Student: The target is a DUF2624 domain-containing protein from Bacillaceae.

Target sequence: MNSMLKKMILNKLKQVSTEELLHYSKQYDIPVTKRQAEQITAYLRKTEFDPFSEKERMVLFKELAKMTNVETAKKANKLFKQLTKEYGIDSWFY

Starting antibody Fv, numbered sequentially along each chain: VH: EVQLQQSGAELVKPGASVKLSCTASGFLIRRYPIHWVKQRPEQGLEWIGRIDPYDGDTKYDPKFQGKATITADTSSNSAYLQLSSLTSEDTAVYYCSRALPLGTLAYWGQGTLVTVSA VL: DIQMTQSPSSLSASLGGKVTITCKASQDIQFKLAWYQHKPGKGPRLLIHYADILHPGIPSRFSGSGSGRDYSFSISNLEPEDIATYYCLQHYSPPTFGGGTKLEIK

A model of the two together, with the target as the first chain:
């Protein structure tokens, strides 16, 4: 049961479009340029990762910081924590 | 704390229009779609439509196109439902709800009763 | 348009007992199903979403399960506060609700 939402989260991360990412970046005030969005989506599509692993997730946020900046990565991490709590799934990530 | 406060009950005549409000606290309305849901007396729930307050994009159930107009005002942190050409079929409680990003209607207002009476 | 068939339309049960409510979708909704408690004069309260994920603050005596088109919701250790109408909602497409189940405690 829980594994299906995990699969949906991973699929969404692997399949997010540049346009969707730019929309969310503006909606949540997490600044990302078009070039950065293209880099992020290409990275997500090409990289095998488990976002539920704390170690692998920290690698994802470090790569996000390299493609953008530290402040953007911090904002994205904060939004991630907020959303996992709202969904009642924050324990999946510890 | 996430809350949605809805406007007070309305008693209106057939043929008139009414505008209901839904004011958010604990979050910025521009970050979340706002949905409207109808419940007629002793009946179930019907989805009316939703607005993305960021860009004003709306969607409606076909049964409510032409009846309902959903708007938002980010400066007042509020969403609105306008109902036109009221009939007795419009007598209902109307709820607003905030969706989570993946579509779950997680938070709800207390409801506004609209009574259409000749 | 996805139709949700909720059963039963009403239930009567004893304090401390268990009840089960079902919803069947007209097509596969990929676990995008939520359960709500609704009391007069209040807005619906989200209990469970994605078929089996408990919303924060909801007691564990509420549970959900299912897949594809077929979903179930259960309340164990029934309490007087559980008197309400319960709805399922699919959010795979534009949302549609089940017809509701009125629960009474005898």
């Amino acid at each position: 049961m829980n594994s299906m939402l995990k699969k949906m989260i991973l699929n969404k991360l692997k399949q997010v479009s540049t346009e969707e990412l730019l929309h969310y970046s503006k909606q949540y005030d997490i600044p990302v340029t078009k070039r950065q969005a293209e880099q992020i989506t290409a990275y997500l599509r090409k990289t095998e990762f488990d976002p539920f692993s704390e170690k692998e997730r920290m690698v994802l946020f470090k790569e996000l910081a390299k493609m953008t900046n530290v402040e953007t990565a911090k904002k994205a991490n904060k939004l991630f924590k907020q959303l996992t709590k709202e969904y009642g799934i924050d324990s999946w990530f510890y | 704390e996430v809350q949605l406060q809805q406007s007070g009950a309305e008693l209106v005549k057939p043929g008139a229009s009414v505008k209901l409000s839904c004011t958010a606290s604990g979050f910025l309305i521009r970050r979340y779609p706002i949905h409207w849901v109808k419940q007629r007396p002793e009946q179930g729930l019907e989805w009316i439509g939703r607005i993305d307050p960021y860009d004003g994009d709306t969607k409606y159930d076909p049964k409510f196109q032409g009846k309902a107009t959903i708007t938002a005002d980010t400066s007042s942190n509020s969403a609105y439902l306008q109902l036109s050409s009221l009939t007795s079929e419009d007598t209902a409680v109307y709820y607003c709800s905030r969706a989570l990003p993946l579509g779950t209607l997680a938070y709800w207002g207390q409801g506004t009763l609209v009574t259409v009476s000749a | 348009d996805i139709q949700m068939t909720q059963s039963p339309s009403s239930l009567s049960a004893s304090l401390g007992g268990k009840v089960t409510i079902t919803c069947k979708a007209s097509q596969d909704i990929q676990f995008k199903l939520a359960w709500y408690q609704h009391k007069p004069g209040k807005g619906p309260r989200l209990l469970i979403h994605y078929a089996d994920i408990l919303h924060p603050g909801i007691p564990s005596r509420f549970s959900g399960s299912g897949s594809g088109r077929d979903y179930s919701f259960s309340i164990s250790n029934l309490e007087p506060e559980d008197i309400a109408t319960y709805y399922c909602l699919q959010h795979y497409s534009p949302p549609t609700f089940g017809g509701g189940t009125k629960l009474e405690i005898k």

Tutor: Every structure and outcome we discuss is computed, not measured.

Student: If VH Y32F, P101F and Y107F and VL I53A go into the binder, is the complex more or less stable?

Tutor: More stable, by prediction, so this becomes the parent sequence. In CDR-H3, P101 lies against target L83 and Y87, whereas the larger F101 spans target K12, Y24, Y28 and L83. VH F32 trades a hydrogen bond to target Q82 for packing on L83, and VH F107 settles against target E86. VL A53 gives up target I89 and W92 for N2. Better aromatic packing plausibly helps, but no mutation can take sole credit.

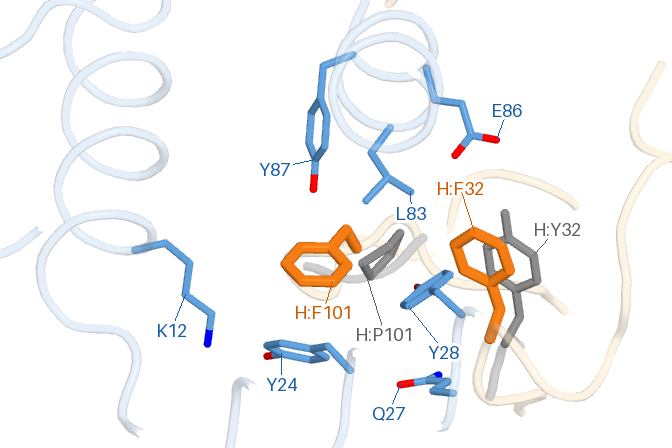
VH P101F and Y32F near target K12, Y24, Y28, L83 and Y87, with old side chains gray, new ones orange and target residues blue. Here and below, any dashes link polar atoms that lie close in one sampled model; a bond that most other predictions lack is treated as absent in the text.

Student: Is VL L54H expected to keep, gain or lose binding?

Tutor: Likely to keep it. Neither side chain at this CDR-L2 position makes a lasting target contact, which may explain the tolerance. The parent sequence keeps leucine.

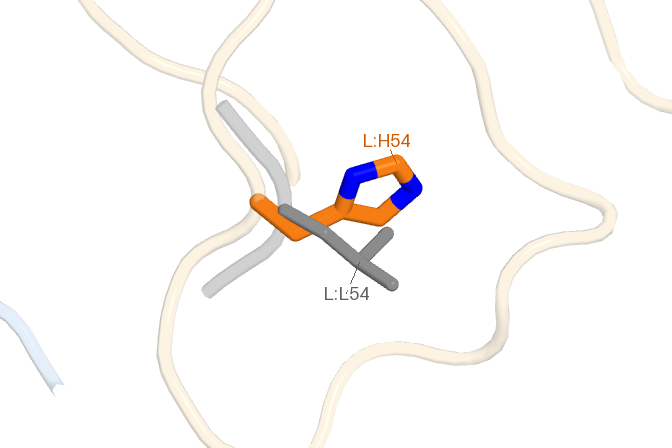
VL L54H, with no target residue near enough to draw.

Student: Is VH L100A with VL F31L, H55R and P56M worth pursuing?

Tutor: No, it is predicted to bind far worse. In the parent sequence, VH L100 rests on target E86 and Y87, VL F31 on target M4, and VL P56 on target Y87 and G88, while VL H55 grazes target E86. Lost packing is a reasonable guess, but the mutant cannot be placed reliably, so its contacts are unknown.

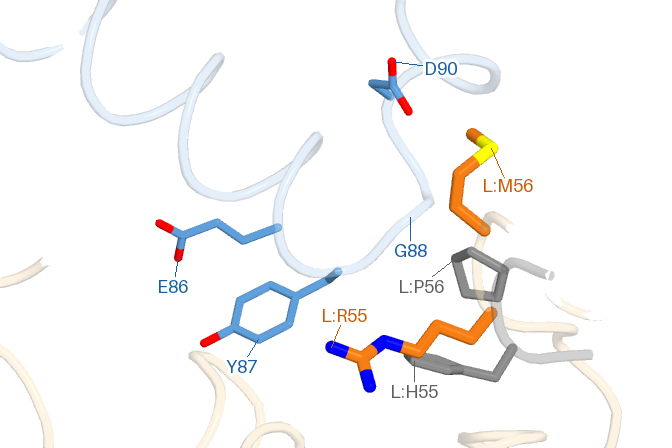
VL P56M and H55R near target E86, Y87, G88 and D90.

Student: Does VH Y54A with F101L make a better binder than the parent sequence?

Tutor: No, a far poorer one is predicted, with no dependable bound structure. VH Y54 in CDR-H2 normally covers target H23, K26 and Q27, and VH F101 sits among target K12, Y24, Y28 and L83. Removing both rings probably sacrifices broad contact with these helices, though their shares cannot be separated.

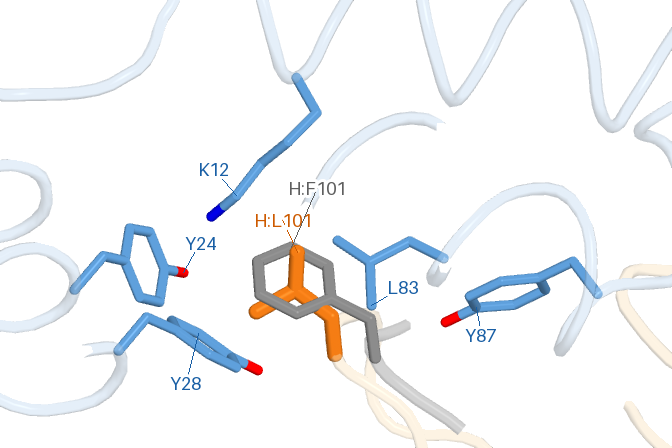
VH F101L near target K12, Y24, Y28, L83 and Y87.

Student: With VH D55N, is the complex more or less stable?

Tutor: It is predicted to be more stable, and N55 joins the parent sequence. The mutation removes a negative charge from CDR-H2 while preserving size. Both residues only brush target H23, so the contacts do not explain the gain.

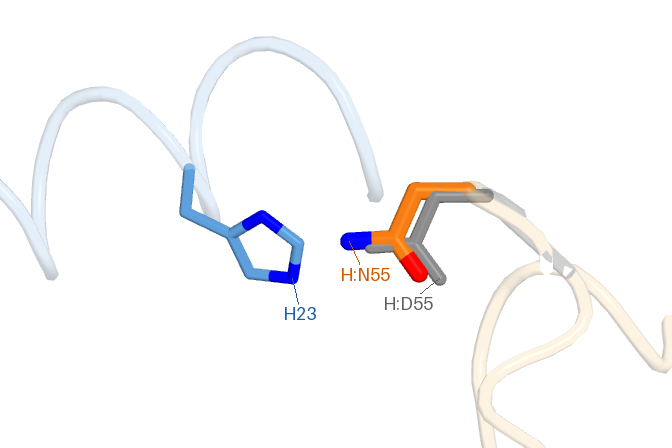
VH D55N beside target H23.

Student: Should VH L102F and F107L with VL Y50N and H55R keep, gain or lose binding?

Tutor: They are likely to lose a great deal. In the parent sequence, VH L102 contacts target K12 and Y87, VH F107 meets target E86, and VL Y50 covers target L5 and M8. VL H55 is peripheral. Crowding at VH 102 or the loss of two rings elsewhere could be responsible, but there is no trustworthy structure to tell us.

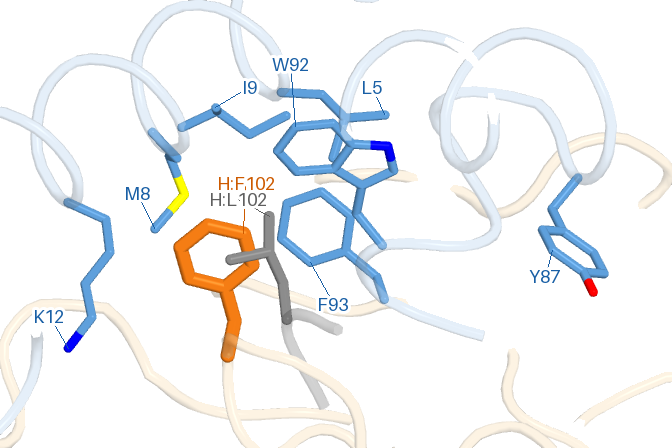
VH L102F near target L5, M8, K12, Y87 and W92.

Student: Is VH R98F worth pursuing for binding?

Tutor: No, predicted binding is far worse. R98, at the base of CDR-H3, forms a salt bridge with target E86. Phenylalanine cannot replace that charge, and the mutant finds no convincing position on the target, suggesting that the pairing is an anchor.

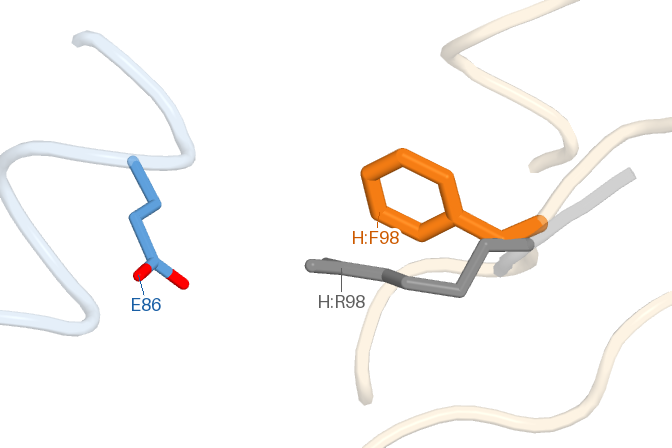
VH R98F beside target E86.

Student: Is the mutant with VH F32Y, Y54R, N55A and F107M a better binder?

Tutor: No, it is predicted to be poorer. VH Y32 hydrogen-bonds to target Q82 and E86 instead of packing against L83. VH R54 bonds to target H23 but lacks the tyrosine's contact with K26 and Q27. VH A55 and M107 make no lasting contact, and VH R30 and R31 lose hydrogen bonds. The new polar contacts apparently fail to repay these losses.

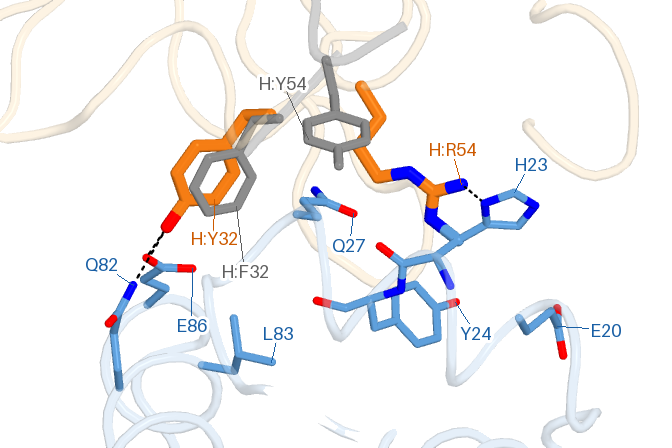
VH Y54R and F32Y near target H23, Q27, Q82, L83 and E86.

Student: If VH F32Y and D52V go in with VL Q30D and A53I, is the complex more or less stable?

Tutor: Less stable, as modelled. VH Y32 again exchanges target L83 for Q82, VH V52 loses a faint contact with target H23, and VH F107 no longer packs against target E86. VL D30, like the glutamine, only skims target M8, and VL I53 keeps target L5 but drops N2. F32Y appears in both of these last mutants, hinting that phenylalanine suits the site better, though neither isolates it.

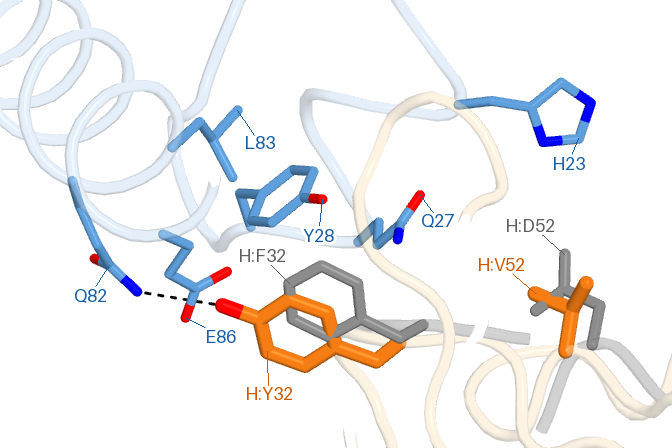
VH F32Y and D52V near target H23, Q82, L83 and E86.

Student: Is VH L100H expected to keep, gain or lose binding?

Tutor: Likely to lose it, by a wide margin. This CDR-H3 leucine lies against target E86 and Y87. The flat, polar histidine probably fits that surface badly, and no reliable complex emerges.

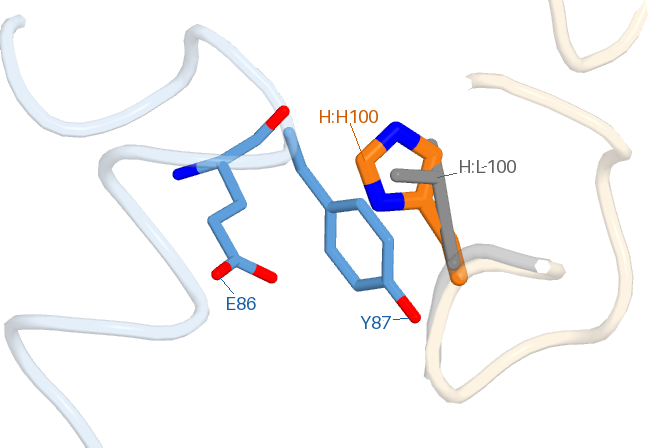
VH L100H beside target E86 and Y87.

Student: Is VH L100T worth pursuing?

Tutor: No, it is predicted to bind worse. Threonine still touches target Y87 and adds a hydrogen bond to it, but loses the packing on E86. That bond may partly compensate for the shorter side chain.

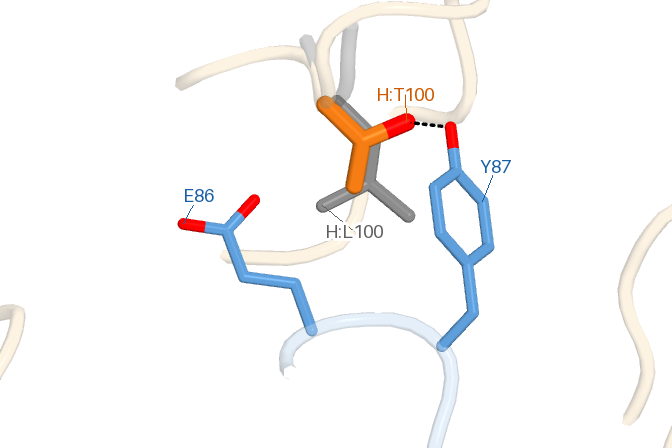
VH L100T beside target E86 and Y87.

Student: Does VH L102E with VL A53I make a better binder than the parent sequence?

Tutor: Yes, it is the better predicted binder, and both mutations are carried forward. VH L102 only packs against target K12, whereas E102 forms a salt bridge with it and a hydrogen bond to target Y24, keeping its backbone bond to target Y87. VL I53 reaches target W92 in place of N2 and L5. Target Y87 also gains contacts from VH F101 and VL H49 and Y50. Charge pairing is an attractive explanation, but the two mutations are not separated.

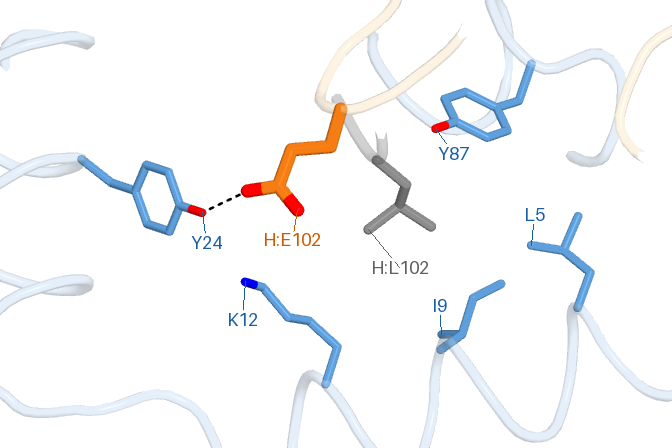
VH L102E near target L5, I9, K12, Y24 and Y87.

Student: With VH L100A alone, is the complex more or less stable?

Tutor: Far less stable, the prediction says. Alanine's methyl group presumably cannot span target E86 and Y87 as leucine does, and it offers no hydrogen bond in return. How the mutant would sit is unresolved.

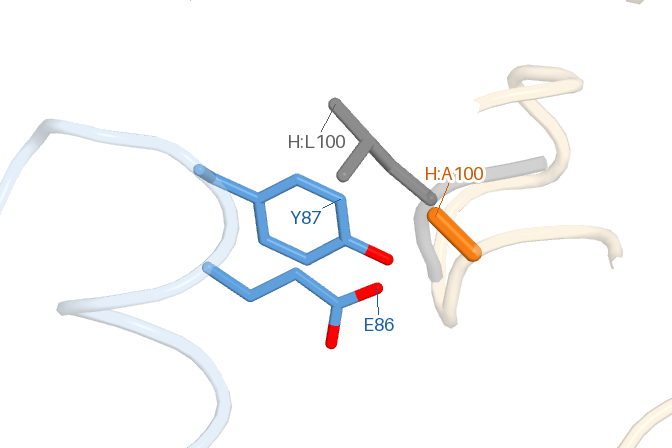
VH L100A beside target E86 and Y87.

Student: Should VH R30S with G103Q keep, gain or lose binding?

Tutor: A large loss is likely. VH R30 in CDR-H1 makes a salt bridge with target D29 and hydrogen bonds to the backbone of target K26 and Q27, and serine lacks both its charge and its reach. VH G103 just grazes target Y87, and glutamine might crowd that loop. Without a credible bound structure, either could be the cause.

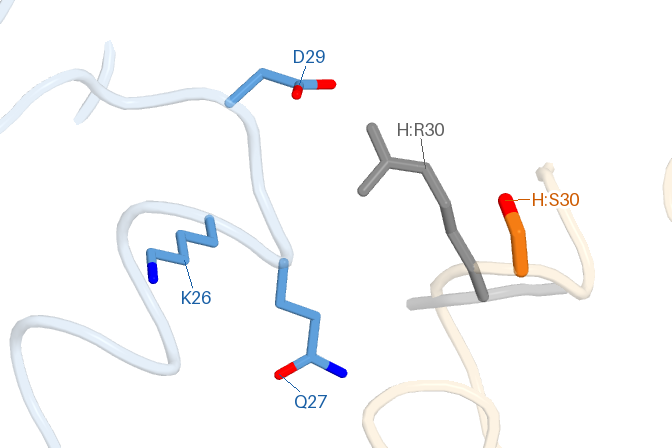
VH R30S, overlaid on the parent sequence's pose, near target K26, Q27 and D29.

Student: Is VH L100V with VL I53A worth pursuing?

Tutor: No, it is expected to bind far worse, and its placement is uncertain. Valine is shorter than leucine and branches earlier, so it may fit target E86 and Y87 poorly. VL I53A removes the side chain that meets target W92. Earlier parent sequences tolerate that alanine, which casts suspicion on the valine without proving it.

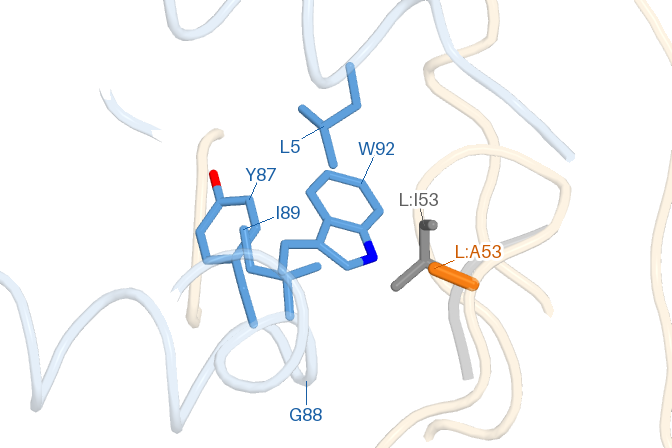
VL I53A, overlaid on the parent sequence's pose, near target L5, Y87, I89 and W92.

Student: Is the VL D52N mutant a better binder?

Tutor: No, the two are predicted to be on par. VL D52 in CDR-L2 hydrogen-bonds to the backbone of target N2, which asparagine only brushes, so that bond seems dispensable. The parent sequence keeps aspartate.

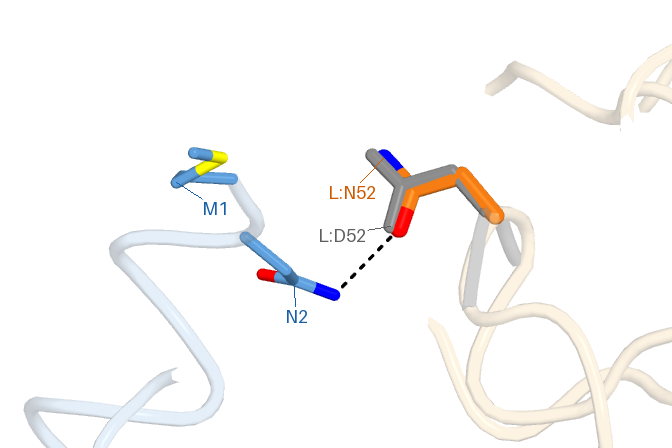
VL D52N beside target M1 and N2.

Student: Which design comes out best overall?

Tutor: The one carrying VH Y32F, D55N, P101F, L102E and Y107F, with VL back at its starting sequence. It is predicted to bind far better than the starting design, with a confidently modelled interface.

Final sequence: VH: EVQLQQSGAELVKPGASVKLSCTASGFLIRRFPIHWVKQRPEQGLEWIGRIDPYNGDTKYDPKFQGKATITADTSSNSAYLQLSSLTSEDTAVYYCSRALFEGTLAFWGQGTLVTVSA VL: DIQMTQSPSSLSASLGGKVTITCKASQDIQFKLAWYQHKPGKGPRLLIHYADILHPGIPSRFSGSGSGRDYSFSISNLEPEDIATYYCLQHYSPPTFGGGTKLEIK

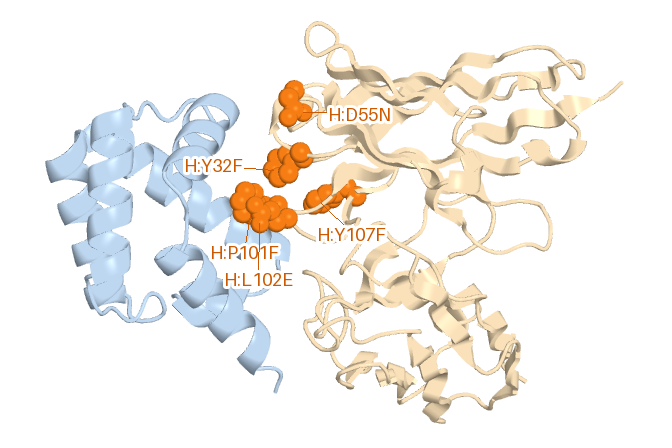
The whole final complex, with the target pale blue, the binder pale orange and side chains that differ from the start as orange spheres.

Student: What does this target want from a binder?

Tutor: The predictions favor a CDR-H3 that grips target E86 and Y87. Single mutations give the clearest support to arginine at VH 98 for the salt bridge and leucine at VH 100 for packing. They also favor asparagine over aspartate at VH 55, for unclear reasons.

Combined mutations point to an aromatic ring at VH 101 against target Y24, Y28 and L83, glutamate at VH 102 facing target K12, and phenylalanines at VH 32 and 107. Around that core, the favored design keeps VH R30 and R31 paired with target D29, VH Y54 over target H23, K26 and Q27, and bulky VL F31, Y50 and I53 on the hydrophobic target residues M4, L5, M8 and W92.

The predictions argue against putting a shorter or polar residue at VH 100, giving up the arginines that meet the target's acidic residues, or stripping several aromatic rings from the interface at once.